Designing an antibody against a DUF370 protein from Marinitoga

The site on this DUF370 domain-containing protein from Marinitoga posed a mixed chemical problem. Greasy side chains lay among charged ones and exposed backbone, so an antibody had to cover the nonpolar surface while finding partners for polar groups it cut off from water.

The target sequence was: MAIINVTKNSFIIAERIHSIIPEKFSHFKRLKKEHRNTTSLVDLTYGKSVKSILFTDSGHMFLLAIPVNKIFEKIRRVNEQ

The starting heavy and light variable domains were: VH: EVQLVESGAEVKKPGSSVKVSCKASGGTSVLDYMSWVRQAPGQGLEWMGRIALRSGDTRYAQKFQGRVTITADESTSTAYMELSSLRSEDTAVYYCARLLLSEEDYYRFYWGQGTTVTVSS VL: QSALTQPASVSGSLGQSVTISCTGTSSDIGRYGLVSWYQQHPGKAPNLMIYDTNRQSGVSNRFSGSKSGNTASLTISGLQAEDEADYYCSSQSVNEWSVFGGGTKLTVL

Every effect described here came from a computed assessment of a predicted structure, and nothing was measured. Antibody residues are marked heavy or light and numbered sequentially along each chain.

The first candidate had lysine in place of heavy Arg54, and was predicted to bind about as before. The arginine had rested against target Asn79, whereas lysine found no lasting partner, suggesting that this contact mattered little. The starting antibody remained the working design.

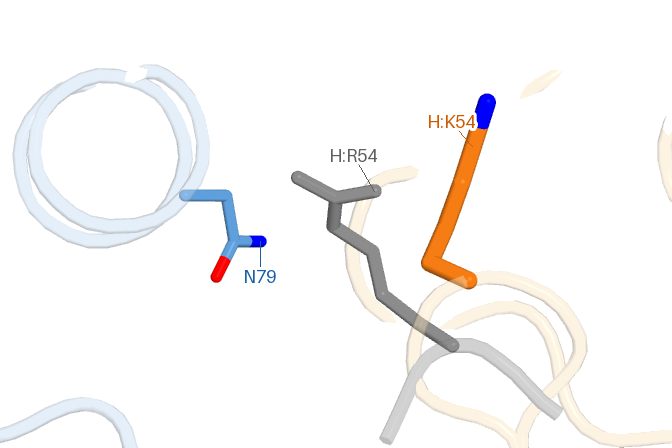
Lysine in place of heavy Arg54 near target Asn79, with the old side chain gray, the new one orange and target residues blue. In every panel, a dashed line is a polar contact in that particular model; the description keeps to bonds found in a majority of the models.

With leucine in place of light Trp97, predicted binding worsened sharply. The tryptophan, in the third light loop, had lain against target Ile17, His18 and Asp57, with its backbone hydrogen-bonded to His18. The variant could not be placed reliably, perhaps because leucine lacked the broad ring needed to span these residues.

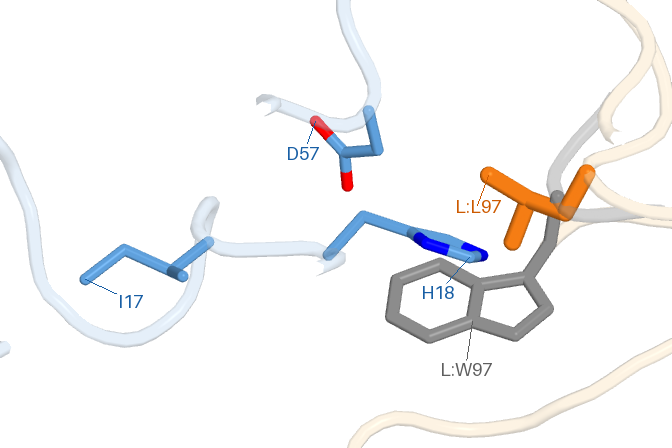
Leucine in place of light Trp97, with target Ile17, His18 and Asp57.

With tyrosine in place of light Leu34, the complex was expected to form far less readily. Leucine had met target Phe55 from the first light loop. No dependable arrangement emerged for tyrosine, whose longer, hydroxyl-tipped side chain may have crowded this nonpolar contact.

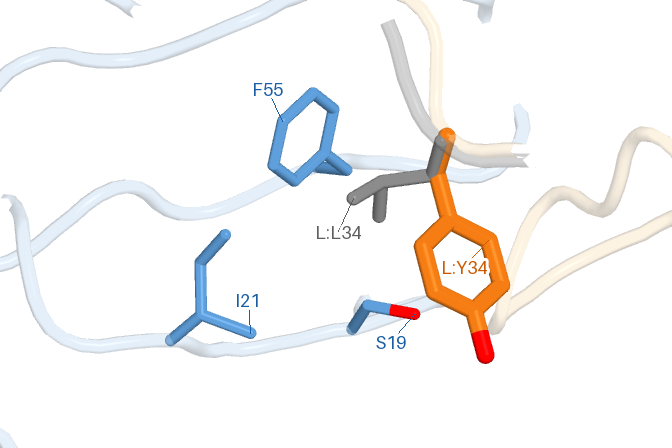
Tyrosine in place of light Leu34, overlaid on the earlier pose with target Ser19, Ile21 and Phe55.

Given arginine in place of light Tyr51, the antibody was predicted to bind less avidly. This framework tyrosine had hydrogen-bonded to target Ser19, while arginine held on to nothing consistently. A new salt bridge between heavy Arg50 and target Asp57 apparently did not compensate.

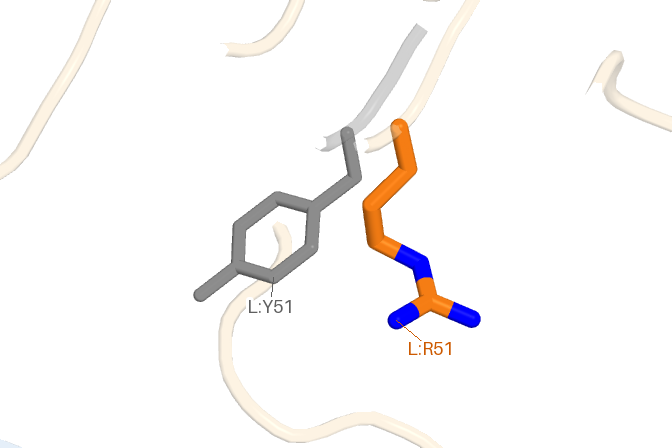
Arginine in place of light Tyr51, with the earlier antibody overlaid on the new pose.

With phenylalanine in place of heavy Asp105, modelled binding improved, and the swap entered the working design. Neither side chain, in the third heavy loop, kept contact with the target. Elsewhere, heavy Arg50 gained a salt bridge to target Asp57, and light Leu34 reached target Ile21. The benefit therefore seemed indirect, possibly arising from the loop's shape or charge.

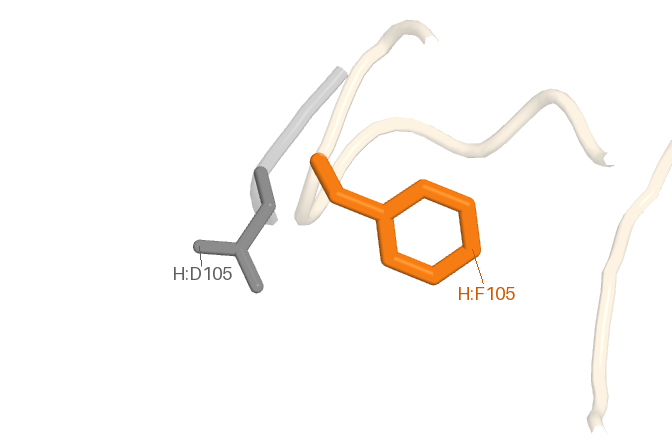
Phenylalanine in place of heavy Asp105, with no target residue near enough to show.

With threonine in place of heavy Ser102, the complex was predicted to form much less readily. Both residues only grazed target Phe72, so that contact explained little. The antibody shifted on the target, however, suggesting that threonine's branched side chain disturbed the third heavy loop.

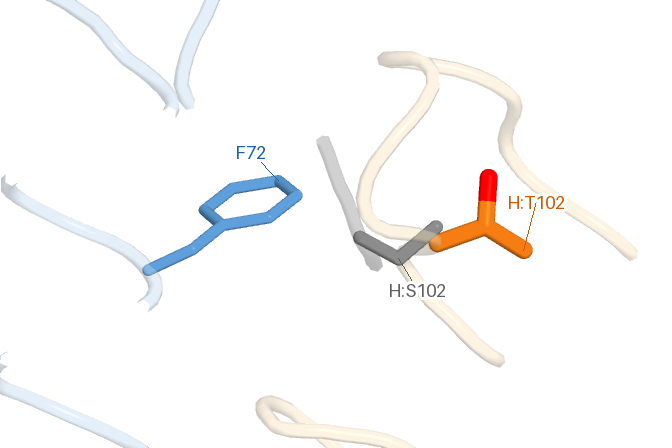
Threonine in place of heavy Ser102, beside target Phe72.

Carrying glycine in place of heavy Asp57, the next candidate was expected to bind more avidly, and it became the working design. The aspartate, in the second heavy loop, had formed a salt bridge with target Arg16 but also pressed against the similarly charged target Glu15. Glycine merely brushed that glutamate, and heavy Arg50 no longer sat close to target Arg16. Relief of these repulsions plausibly outweighed the lost bridge.

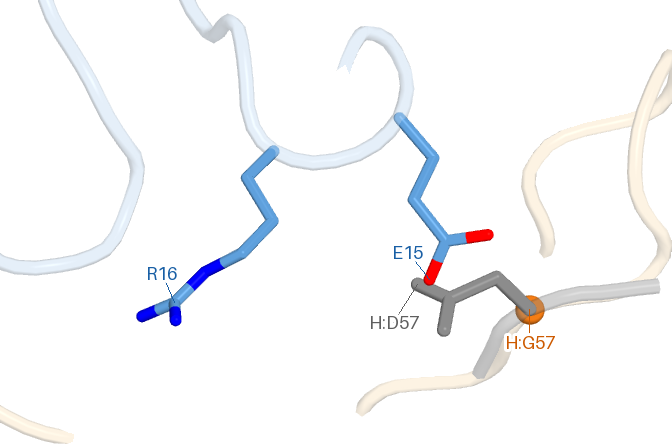
Glycine in place of heavy Asp57, with target Glu15 and Arg16.

With lysine in place of light Ser93, computed binding fell steeply. The serine had only skimmed target Asp57, and the variant yielded no trustworthy complex. Despite the nearby opposite charge, there may have been no room for so long a side chain.

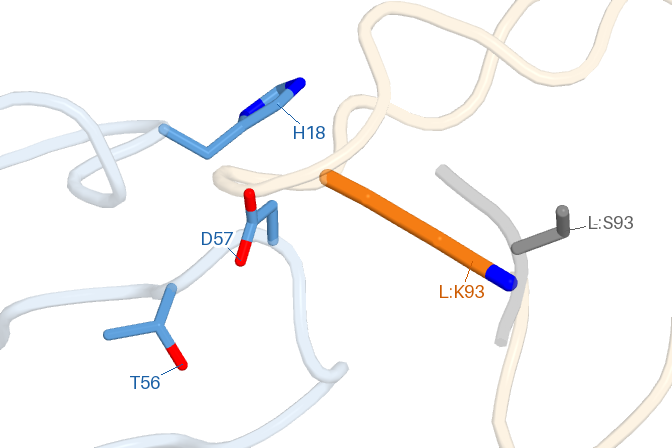
Lysine in place of light Ser93, overlaid on the earlier pose with target His18, Thr56 and Asp57.

With arginine in place of heavy Gly57, the complex was expected to form less readily. Arginine lay against target Glu15, but that glutamate lost its contact with heavy Tyr33 and its hydrogen bond to heavy Ser55. Since glycine had outperformed side chains of either charge, leaving space here seemed to matter more than pairing charges.

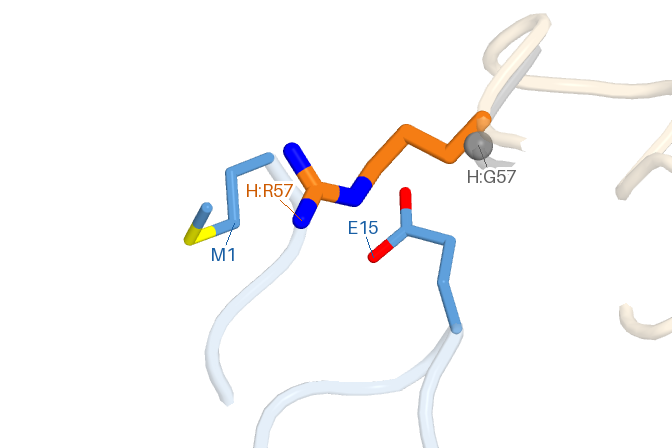
Arginine in place of heavy Gly57, with target Met1 and Glu15.

Given histidine in place of heavy Tyr33, the antibody was predicted to bind far less avidly. From the first heavy loop, tyrosine had hydrogen-bonded to the backbone of target Ala14 and Ile17 and leaned on target Glu15. The shorter histidine scarcely reached that isoleucine, the antibody shifted, and heavy Leu31 lost hold of target Ala14, Phe72 and Ile75.

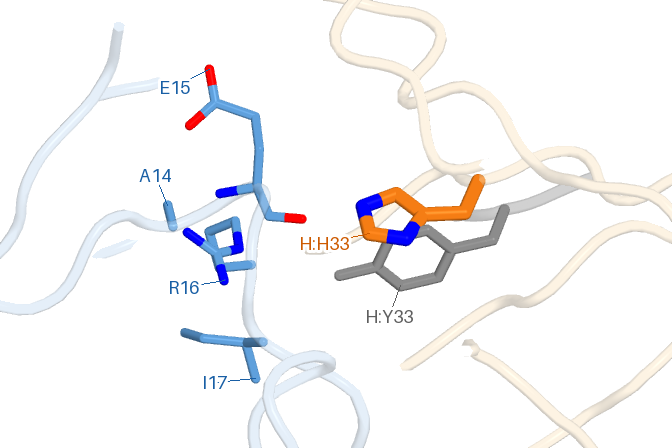
Histidine in place of heavy Tyr33, with target Ala14, Glu15, Arg16 and Ile17.

With tryptophan in place of the same heavy Tyr33, predicted binding also worsened greatly, and no credible placement emerged. Neither a smaller nor a larger ring had served, which suggested that the target backbone needed a hydroxyl held at tyrosine's reach.

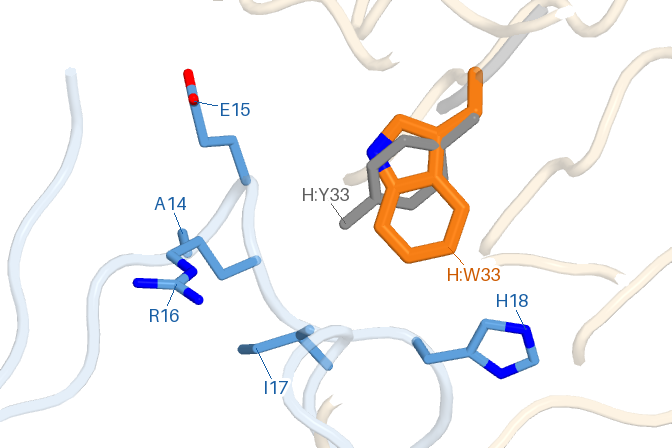
Tryptophan in place of heavy Tyr33, overlaid on the earlier pose with target Ala14 through His18.

With valine in place of heavy Tyr106, the complex was expected to form much less readily. The tyrosine had extended from the third heavy loop across target Pro22, Phe25 and Val68. The variant's placement was uncertain, but valine was probably too short to cover this nonpolar patch.

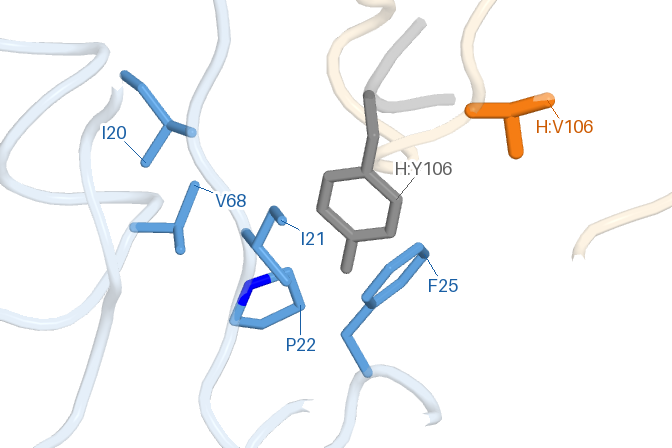
Valine in place of heavy Tyr106, with target residues including Pro22, Phe25 and Val68.

Carrying histidine in place of light Tyr32, the antibody was predicted to bind much as before. Both rings rested on target Gly59, whose lack of a side chain presumably let either lie close. The working design kept tyrosine.

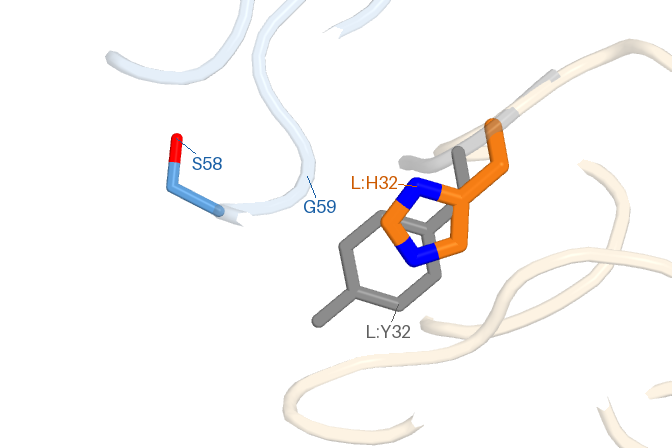
Histidine in place of light Tyr32, with target Ser58 and Gly59.

With threonine in place of light Trp97, modelled binding dropped severely, leaving no reliable structure. A small polar residue had fared as leucine did, strengthening the inference that target Ile17, His18 and Asp57 called for a large, flat partner.

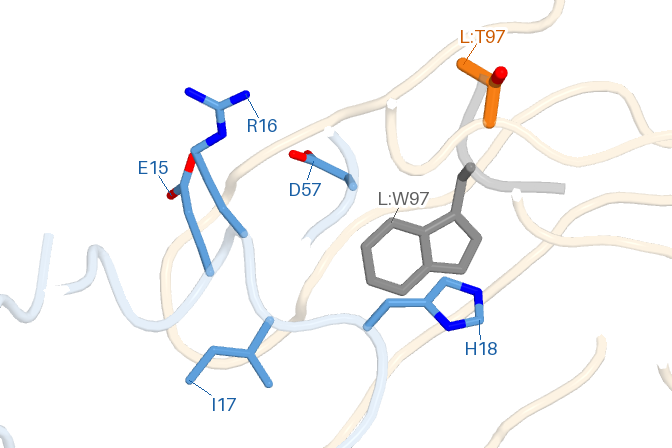
Threonine in place of light Trp97, overlaid on the earlier pose with target residues including Ile17, His18 and Asp57.

With valine in place of heavy Leu99, the complex was expected to form about as readily. Leucine had made only glancing contact with target His18, so shortening it apparently cost little. The swap was not carried forward.

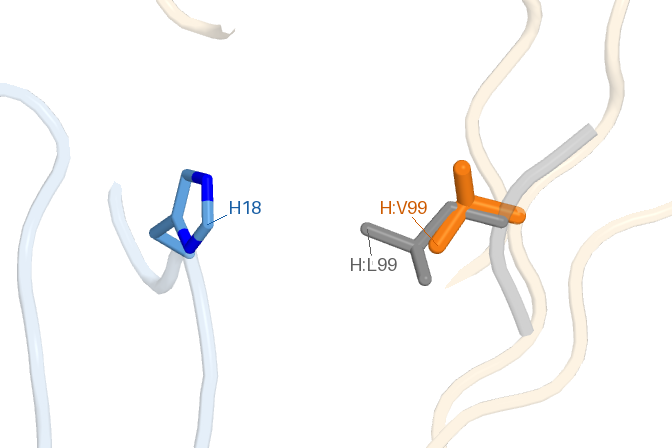
Valine in place of heavy Leu99, near target His18.

Given leucine in place of light Gln92, the antibody was predicted to bind more avidly, and the swap was kept. Glutamine, in the third light loop, had touched target His18 and hydrogen-bonded to the backbone of target Thr56. Leucine gave up that bond but lay against both target His18 and Asp57. Light Arg31 also gained contact and a hydrogen bond with the backbone of target Gly59, while light Tyr32 met target Phe55. A snugger fit across the light loops may have repaid the lost bond.

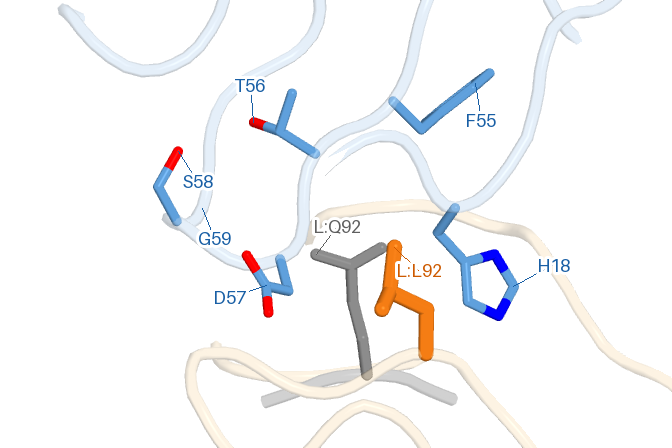
Leucine in place of light Gln92, with target His18 and Phe55 through Gly59.

The best design overall combined heavy Phe105, heavy Gly57 and light Leu92, and was predicted to bind far better than the starting antibody.

Its sequences were: VH: EVQLVESGAEVKKPGSSVKVSCKASGGTSVLDYMSWVRQAPGQGLEWMGRIALRSGGTRYAQKFQGRVTITADESTSTAYMELSSLRSEDTAVYYCARLLLSEEFYYRFYWGQGTTVTVSS VL: QSALTQPASVSGSLGQSVTISCTGTSSDIGRYGLVSWYQQHPGKAPNLMIYDTNRQSGVSNRFSGSKSGNTASLTISGLQAEDEADYYCSSLSVNEWSVFGGGTKLTVL

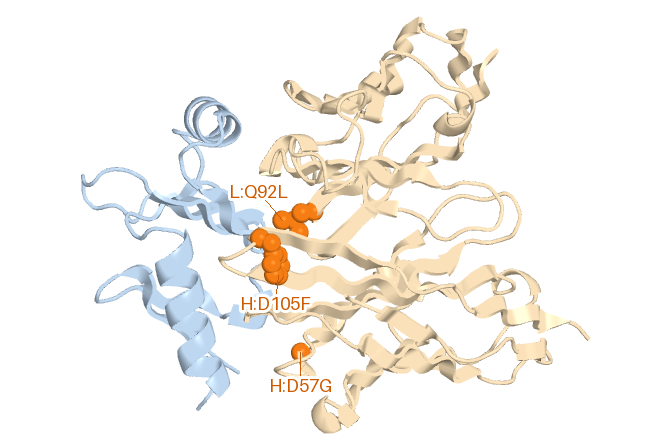
The whole final complex, with the target pale blue, the antibody pale orange and side chains changed from the start as orange spheres.

Taken together, the predictions favored aromatic anchors: tyrosine at heavy 33 to bond with the target backbone, tryptophan at light 97 across target Ile17 and His18, and tyrosine at heavy 106 beside target Val68. They also favored light Tyr51 for its bond to target Ser19, and leucines at light 34 and 92 against target Phe55 and His18, respectively. Heavy Val30, Leu31 and Leu101 covered the patch around target Phe72 and Ile75, and heavy Glu103 paired with target Arg76, although none of these was varied.

Around those anchors, the predictions preferred glycine at heavy 57, serine at heavy 102 and light 93, and phenylalanine over aspartate at heavy 105. They argued against resizing the anchors, adding bulk where small residues sat, and introducing a long, positive side chain simply because a target carboxylate lay nearby.